Q: What is the target?
A: It is the protein component of ribonuclease P from Microlunatus, possibly just one domain of it. Ribonuclease P is the enzyme that trims the leading end of precursor transfer RNAs.
Target sequence: MLPARLRMRASAEFRATISTGRRIRRSTLMLYVAEPSDAEHSSAAGPRIGLIVGRNVGNAVQRNRVKRRLRHGVARLLEEEPTQARIVIRAFPSAAAGSDRVIEDLSSAWHAGLNEKKRIRP

Q: Where does the binder sit, and what does it start with?
A: The site combines a helix carrying Ser11, Phe14, Arg15 and Ile18, strand residues Ile52 and Arg90, and a stretch around Gly54 and Arg55, with Lys67 nearby. It mixes greasy patches with many positive charges. The starting binder is a helical miniprotein of 89 residues. Its Phe29, Phe45, Tyr48 and Phe49 cover the greasy parts, while Glu33, Asp42, Asp53 and Glu86 pair with Arg15, Lys67, Arg90 and Arg55 of the target. Everything here, structures and outcomes alike, is a computer prediction; no binding has been measured in a laboratory. Each design below is compared with the template, meaning the best design so far.
Starting binder sequence: NAIELLRKLLKAVDNEDKKAMLKLINAIFKEFEKTGNEDYLDLLFDIYFAVYDFIEAMDDDDEDDKKRKKKLKKIIKKLLKEIIEEMSQ

Co-folded model of the target and the binder:
Amino acid sequence: MLPARLRMRASAEFRATISTGRRIRRSTLMLYVAEPSDAEHSSAAGPRIGLIVGRNVGNAVQRNRVKRRLRHGVARLLEEEPTQARIVIRAFPSAAAGSDRVIEDLSSAWHAGLNEKKRIRP
Amino acid sequence: NAIELLRKLLKAVDNEDKKAMLKLINAIFKEFEKTGNEDYLDLLFDIYFAVYDFIEAMDDDDEDDKKRKKKLKKIIKKLLKEIIEEMSQ
């Protein structure tokens, strides 16, 4: 379960992460990874995780299913690979049809995004 | 006042006015944040990403980007008309 305190809610936080972050594209989702702001460094609040599952993914039932799977997947990844990054996960329409692939894509993008960040910022 | 900003964005998309599109999408999000209205957040991000992709396609001249630009323009206009209609009820 992804704790509520780690969930992005304000659109400004989403937009900042999307505009400044690295993009890692997979077939069912895009991952945006950005470094914490100076204010976030002082809070010790942990990572910030935003999920965007738009109407192009499907109906409300399909969208909620995708959101639930992504939240579960992120919670597992945070336990295995802790981070302080701001991360936005944008689902593509294929996420509803390829829901088994969603977990694989999330894990793959997560690893790529965090490893590239380390490479760029020694 | 959100509906007026959305209509202005629709016009800016029609005119392929990159600077106006970026300014208006920002203003639209700020207006919804100011009112605390989260009802349309997913739809607003659908529009946001489509506008972002549209602007990227405008910067490239290859054949695939021209087709993608045309498709994105149609998608953005459809989404904008949908949200405006929903908010007008």
């Amino acid at each position: 379960m992804l704790p509520a305190r780690l969930r992005m809610r304000a659109s400004a936080e989403f937009r900042a992460t999307i505009s400044t972050g690295r993009r890692i594209r997979r077939s069912t989702l895009m991952l945006y990874v950005a470094e914490p702001s100076d204010a976030e460094h002082s809070s010790a609040a942990g990572p910030r995780i935003g999920l965007i599952v738009g109407r192009n993914v499907g109906n409300a039932v399909q969208r909620n299913r995708v959101k639930r799977r992504l939240r579960h997947g992120v919670a597992r990844l945070l336990e295995e690979e802790p981070t302080q990054a701001r991360i936005v996960i944008r689902a593509f329409p294929s996420a509803a049809a390829g829901s088994d692939r969603v977990i694989e894509d999330l894990s793959s993008a997560w690893h790529a995004g965090l490893n590239e960040k380390k490479r760029i910022r020694p | 006042n959100a509906i007026e900003l959305l209509r202005k964005l629709l016009k800016a998309v029609d005119n392929e006015d990159k600077k106006a599109m970026l300014k208006l999408i920002n203003a639209i999000f700020k207006e919804f944040e100011k009112t605390g209205n989260e009802d349309y957040l997913d739809l607003l991000f659908d529009i946001y990403f489509a506008v972002y992709d549209f602007i990227e396609a405008m910067d490239d001249d290859d054949e695939d980007d021209k087709k993608r630009k045309k498709k994105l323009k149609k998608i953005i206009k459809k989404l904008l008309k949908e949200i405006i209609e929903e908010m007008s009820q």

Q: If we swap in the Lys30Arg variant, does the binder hold onto the target any differently?
A: Not really; predicted binding is about the same, and the template stays as it is. Lys30, on the binder's helix 2, only grazes the target's Arg15, and Arg30 does likewise. One positive side chain replaces another beside a positive target residue, which probably explains the lack of change.

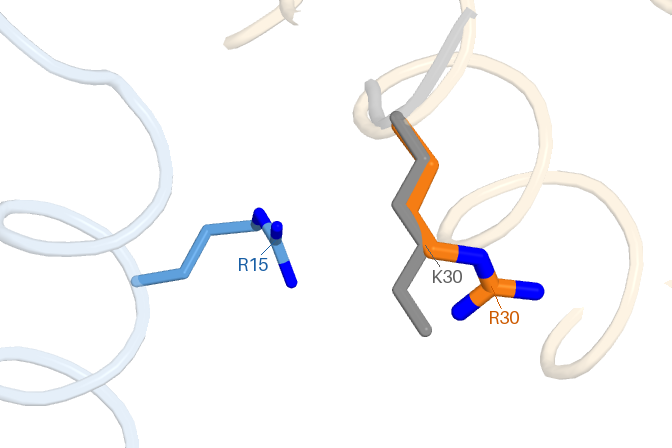
Close-up of Lys30Arg near the target's Arg15, with the old side chain in gray, the new one in orange and the target residue in blue. The close-ups each come from a single predicted structure, whose polar contacts are dashed; some don't hold up in repeat predictions, and the text doesn't count them.

Q: Tell me whether Phe29Gln/Glu33Ile affects how the binder binds the target.
A: It seems to: binding is predicted to weaken, so the template is kept. In the template, helix 2 lays Phe29 against Ser11 and Arg15, while Glu33 hydrogen-bonds to Ser11 and the backbone of Ala12 and forms a salt bridge with Arg15. Neither new side chain is placed reliably. A likely reason is that the pair trades a greasy residue for a polar one and an acid for a greasy one, though their shares can't be separated.

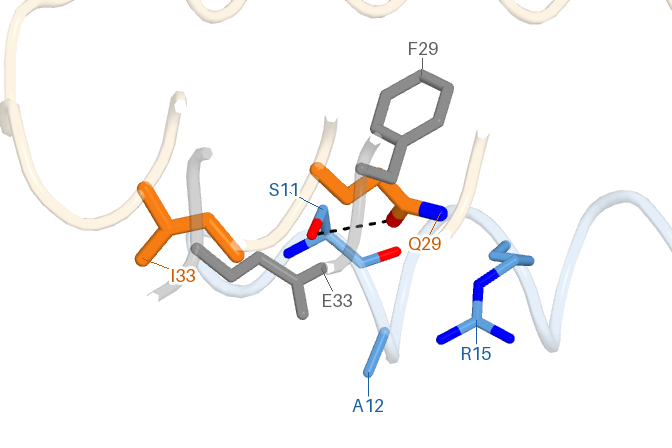
Close-up of Phe29Gln/Glu33Ile with the target's Ser11, Ala12 and Arg15.

Q: Would ordering Leu41Tyr give me a better binder than I have now?
A: No, an equivalent binder, by prediction; the template is unchanged. Leu41, on helix 3, lightly brushes the target's Arg9 and Ser11. Tyr41 settles more firmly against Ser11, but the contacts don't show why this extra touch brings no gain.

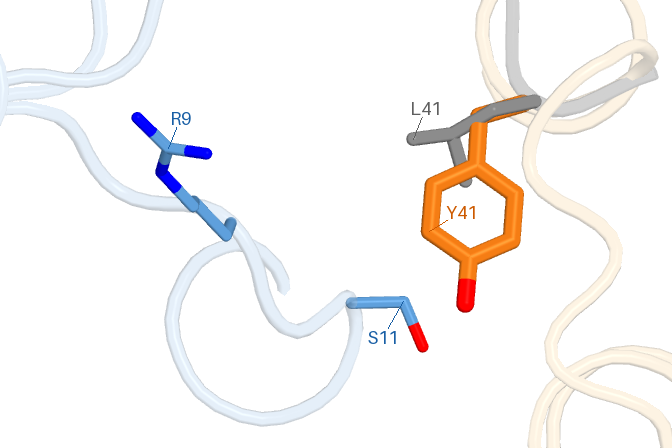
Close-up of Leu41Tyr with the target's Arg9 and Ser11.

Q: True or false: Glu33Asp/Phe49Tyr makes the binder a weaker binder of the target.
A: True, it is predicted to become weaker, and the template stands. Glu33 holds Ser11, Ala12 and Arg15, and Phe49, on helix 3, lies against Ile18, Ile52 and Arg90. Both replacements are modelled too uncertainly to read their contacts. Asp33 keeps the negative charge but is shorter, and Tyr49 adds a polar hydroxyl to a largely greasy spot; either could plausibly cost binding.

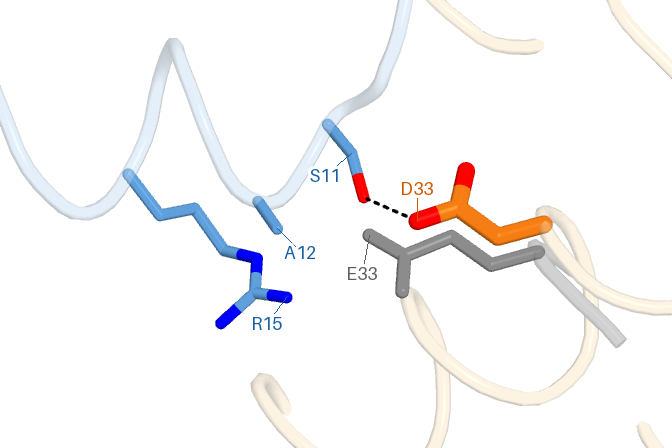
Close-up of Glu33Asp with the target's Ser11, Ala12 and Arg15.

Q: If we swap in the Lys30Asp/Tyr52Arg variant, does the binder hold onto the target any differently?
A: Yes, it is predicted to hold on better, and both replacements join the template. Asp30 now forms a salt bridge with the target's Arg15, where Lys30 merely grazed it. On helix 3, Tyr52 has no steady contact, while Arg52 lies along Ile18 and Ser19. Asp42 also gains contact with Gly54, although Glu33 gives up its links to Arg15 and the Ala12 backbone. Replacing a like charge with an opposite one beside Arg15 may help, but the two changes arrive together.

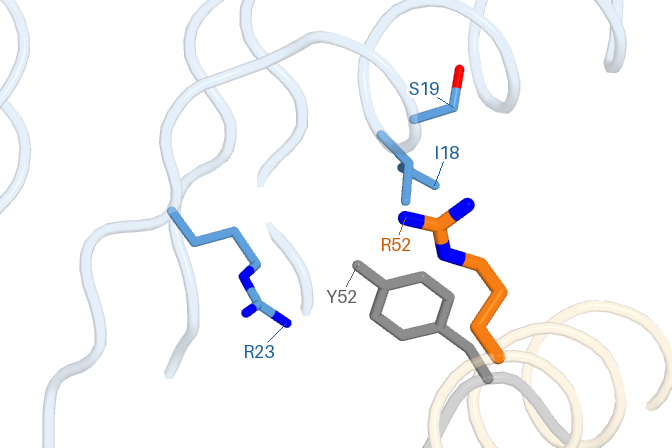
Close-up of Tyr52Arg with the target's Ile18, Ser19 and Arg23.

Q: Tell me whether Phe45Met/Glu86Met affects how the binder binds the target.
A: It seems to: binding is predicted to weaken greatly, so the template is kept. Phe45, on helix 3, covers Ser11, Phe14 and Ile52, and Glu86, on helix 4, forms a salt bridge with Arg55. Neither methionine is placed with confidence. Met86 cannot supply the lost charge, and Met45 is greasy but not aromatic; the first loss, the second or both may be responsible.

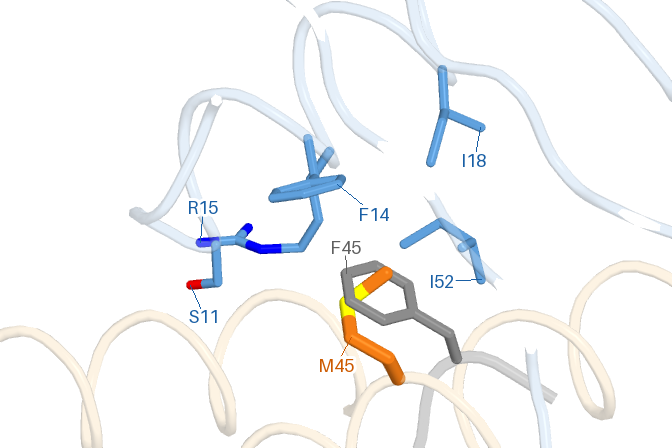
Close-up of Phe45Met with the target's Ser11, Phe14, Arg15, Ile18 and Ile52.

Q: Would ordering Glu33Leu/Glu56Asn give me a better binder than I have now?
A: No, a much worse binder, by prediction, and the template remains. Before the change, Glu33 hydrogen-bonds to Ser11, and Glu56, on helix 3, forms a salt bridge with Arg23. The model gives no dependable position for either new side chain. Both replacements remove a negative charge from a positively charged site, a plausible reason for the drop.

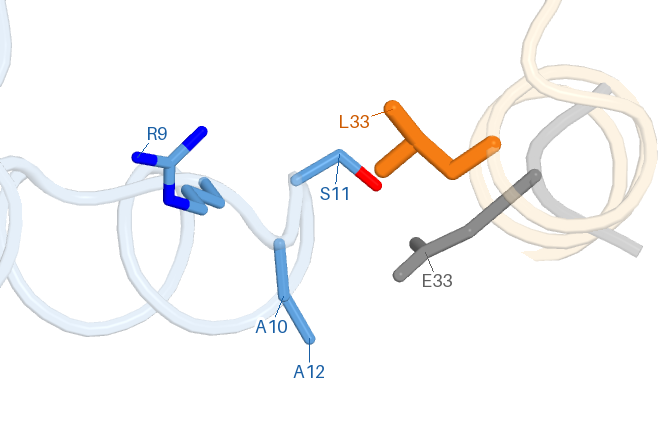
Close-up of Glu33Leu, laid onto the earlier design's pose, with the target's Arg9, Ala10, Ser11 and Ala12.

Q: True or false: Glu33Lys/Phe49Trp makes the binder a weaker binder of the target.
A: True, it is predicted to become far weaker, and the template is retained. Glu33 hydrogen-bonds to Ser11, and Phe49 nestles among Ile18, Tyr32, Ile52 and Arg90. Both new side chains are left without a trustworthy placement. Lys33 puts a positive charge near Arg15, which probably hurts, while Trp49 is bulkier than phenylalanine and may not fit; the pair doesn't say which matters more.

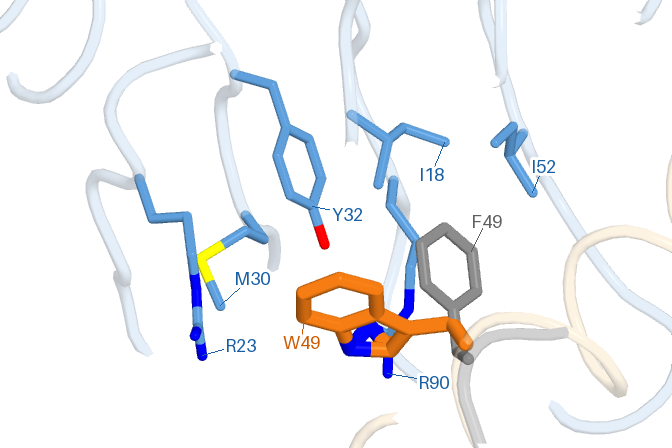
Close-up of Phe49Trp with the target's Ile18, Arg23, Met30, Tyr32, Ile52 and Arg90.

Q: If we swap in the Phe29Leu/Glu86Asp variant, does the binder hold onto the target any differently?
A: Yes, it is predicted to lose some hold, so the template does not change. Phe29 rests on Ser11 and Arg15; Leu29 keeps only Arg15 under its side chain, though its backbone hydrogen-bonds to Ser11. Glu86 pairs with Arg55, but Asp86 has no steady contact. Glu82 picks up a salt bridge with Arg55, evidently without making up the difference. The shorter acid at 86 may fall short of Arg55, but the smaller side chain at 29 could also contribute.

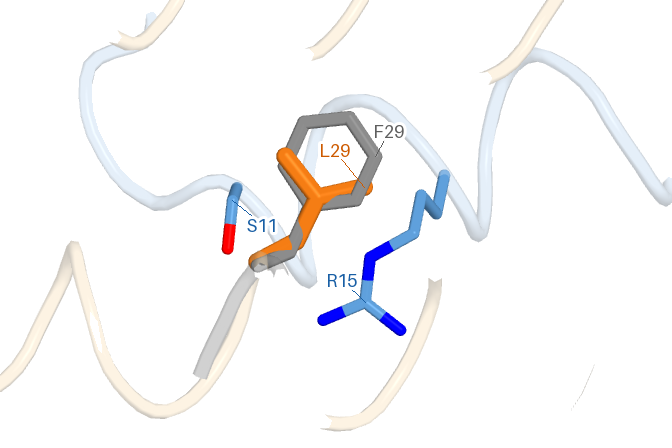
Close-up of Phe29Leu with the target's Ser11 and Arg15.

Q: Tell me whether Phe45Trp affects how the binder binds the target.
A: It seems to: binding is predicted to improve greatly, and Trp45 joins Asp30 and Arg52 in the template. Phe45 covers Ser11, Phe14 and Ile52; Trp45 keeps Phe14 and Ile52 and exchanges Ser11 for Arg15. Nearby, Asn26 comes to rest on Arg15, and Asp42 meets Arg55, including through a backbone-to-backbone hydrogen bond. This replacement stands alone, so the gain is its own. A likely reason is that the larger aromatic surface suits both the greasy residues and the arginine.

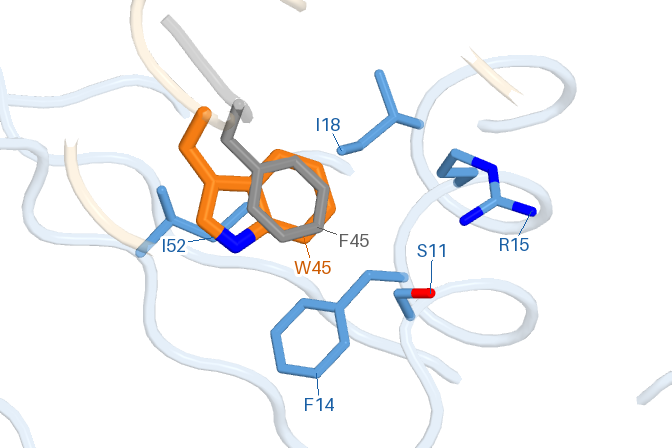
Close-up of Phe45Trp with the target's Ser11, Phe14, Arg15, Ile18 and Ile52.

Q: Would ordering Asn26Tyr/Asp53Tyr give me a better binder than I have now?
A: No, a much worse binder, by prediction; the template holds. Asn26, on helix 2, hydrogen-bonds to Arg15 and lies against it, whereas Tyr26 only lies against it. Asp53, on helix 3, just grazes Arg90, while Tyr53 hydrogen-bonds to it. Elsewhere, Asp30 loses its salt bridge with Arg15 and Phe29 its contact there. The weakened hold on Arg15 may explain the drop, though Tyr53 also removes a negative charge near Arg90.

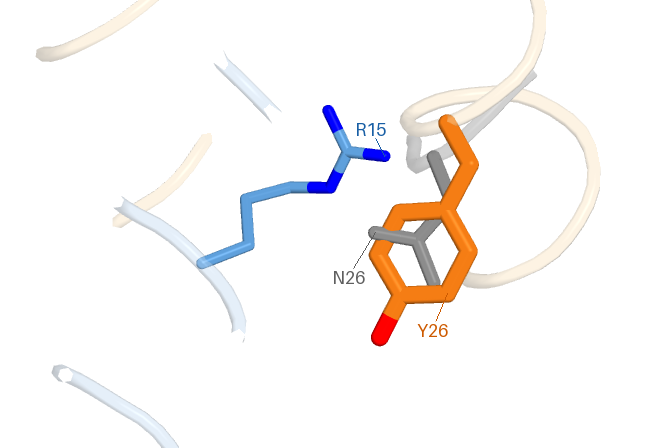
Close-up of Asn26Tyr with the target's Arg15.

Q: True or false: Tyr40Phe/Leu43Phe makes the binder a weaker binder of the target.
A: False, it is predicted to become a stronger binder, and both replacements enter the template. Both sit on helix 3. Tyr40 scarcely meets Arg55, and Phe40 has no steady contact. Leu43 and Phe43 both lie against Arg55, and Asp39 now adds a salt bridge to that arginine. Asp30 loses its salt bridge with Arg15 in exchange. An aromatic ring at 43 may suit Arg55 better, but the pair leaves the credit shared.

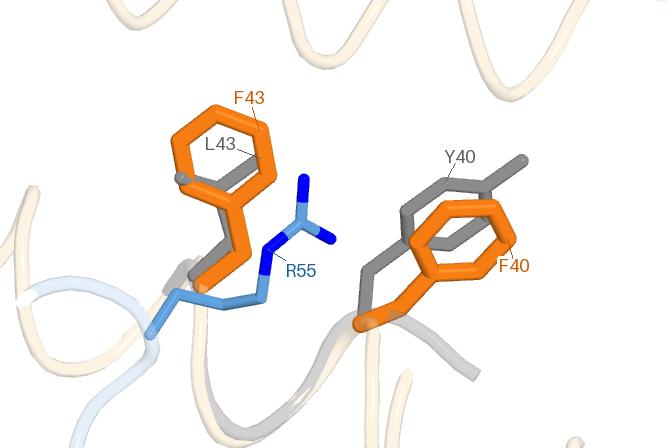
Close-up of Leu43Phe/Tyr40Phe with the target's Arg55.

Q: If we swap in the Asn37Met variant, does the binder hold onto the target any differently?
A: Not really; predicted binding is about the same, and the template is untouched. Position 37 lies in a loop and has no steady target contact with either residue. Asp39 loses its salt bridges with Arg55 and Arg63, while Trp45 gains contact with Ile18. Why these shifts leave the outcome level isn't clear from the contacts.

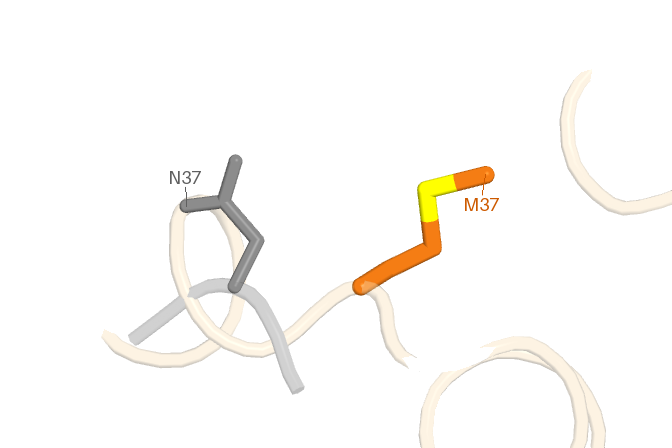
Close-up of Asn37Met, with no target residue close enough to be drawn.

Q: Tell me whether Asn1Ser/Phe29Met affects how the binder binds the target.
A: It doesn't appear to; the prediction is about level, and the template carries on. Residue 1 is away from the target before and after. Phe29 touches Ser11 and Arg15, while Met29 keeps only Arg15. Asp30 regains its salt bridge with Arg15, which may offset the lost contact. Methionine is also greasy, so it may be an acceptable stand-in here.

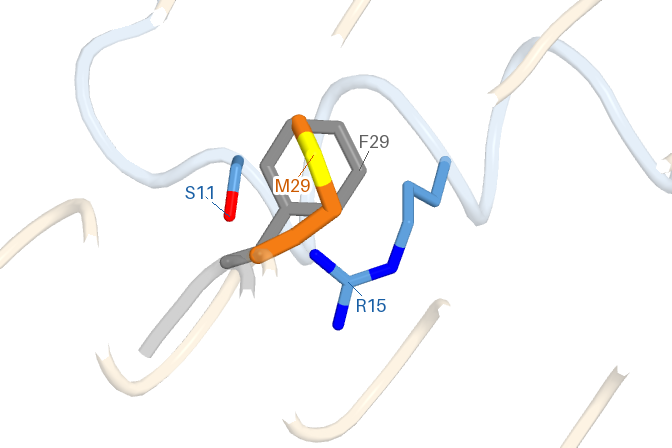
Close-up of Phe29Met with the target's Ser11 and Arg15.

Q: Would ordering Val13Thr/Lys78Gln give me a better binder than I have now?
A: No, an equivalent binder, by prediction, so the template stays put. Position 13, on helix 1, and position 78, on helix 4, have no steady target contact with either residue. Arg52 loses a hydrogen bond to Ser19, with no visible effect on the outcome. Distance from the interface probably explains the small effect.

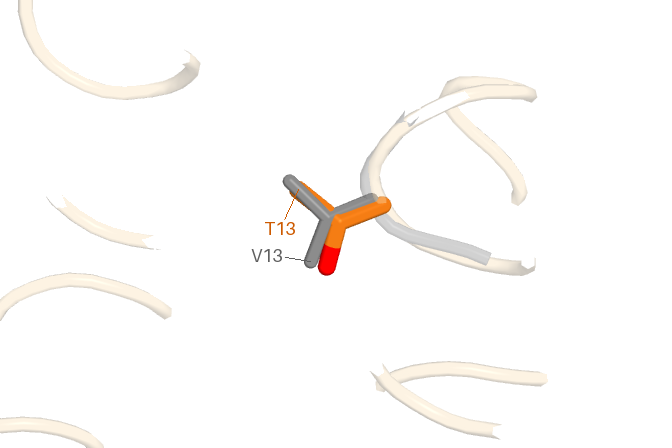
Close-up of Val13Thr, with no target residue close enough to be drawn.

Q: True or false: Asn15Ala/Glu63Pro makes the binder a weaker binder of the target.
A: False; its predicted binding barely shifts, and the template is again kept. Position 15, on helix 1, and position 63, on helix 4, are both clear of the target before and after, which likely accounts for the result. Proline often disturbs helices, but no penalty appears in this prediction.

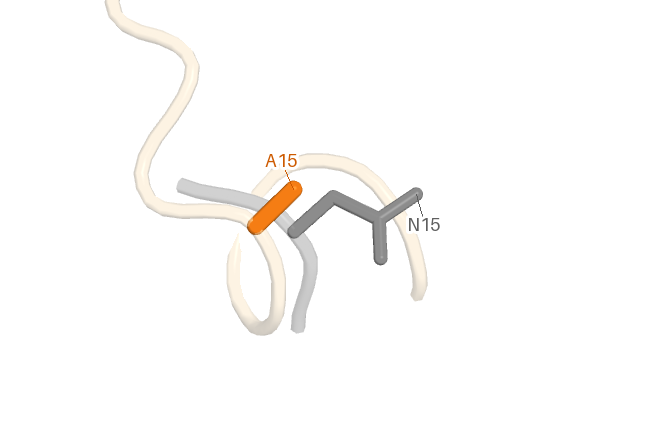
Close-up of Asn15Ala, with no target residue close enough to be drawn.

Q: Which design comes out best overall?
A: It is the starting binder with Lys30Asp/Tyr40Phe/Leu43Phe/Phe45Trp/Tyr52Arg, predicted to bind far better than the start.
Final binder sequence: NAIELLRKLLKAVDNEDKKAMLKLINAIFDEFEKTGNEDFLDFLWDIYFAVRDFIEAMDDDDEDDKKRKKKLKKIIKKLLKEIIEEMSQ

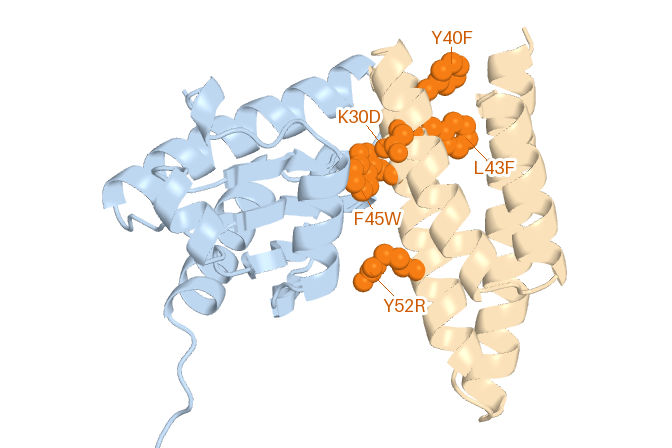
The whole final complex, with the target in pale blue, the binder in pale orange and the side chains that differ from the start as orange spheres.

Q: What does this target want from a binder?
A: The predictions favor greasy, mostly aromatic side chains on helices 2 and 3, ringed by acids that answer the target's arginines and lysine. Position 45 gives the clearest lesson: tryptophan, tested alone, beats phenylalanine over Phe14, Arg15 and Ile52. Position 49 seems to want phenylalanine itself, since tyrosine and tryptophan both appear in weaker designs, though always beside a change at Glu33. Position 29 favors a greasy residue: methionine is tolerated, while glutamine and leucine appear in weaker pairs. Phenylalanine at 43 looks suitable against Arg55.

Among the acids, Glu33 is best left alone: isoleucine, aspartate, leucine and lysine all come with losses, though never tested singly. Glu86 for Arg55 and Glu56 for Arg23 also look worth keeping, with the same caution. Asp39 and Asp42 face Arg55, Arg63 and Lys67 in the final model, but neither has been varied. Asp30 arrives with a gain, yet its salt bridge to Arg15 comes and goes, so its value is less certain. Arg52 reaches Ile18 and Ser19 but sits near the like-charged Arg23, a possible weak point.

What to avoid, on these predictions, is stripping acids from the interface, putting a positive charge at 33, or placing a polar side chain at 29. Changes at positions far from the target, such as 13, 15, 63 and 78, are expected to matter little.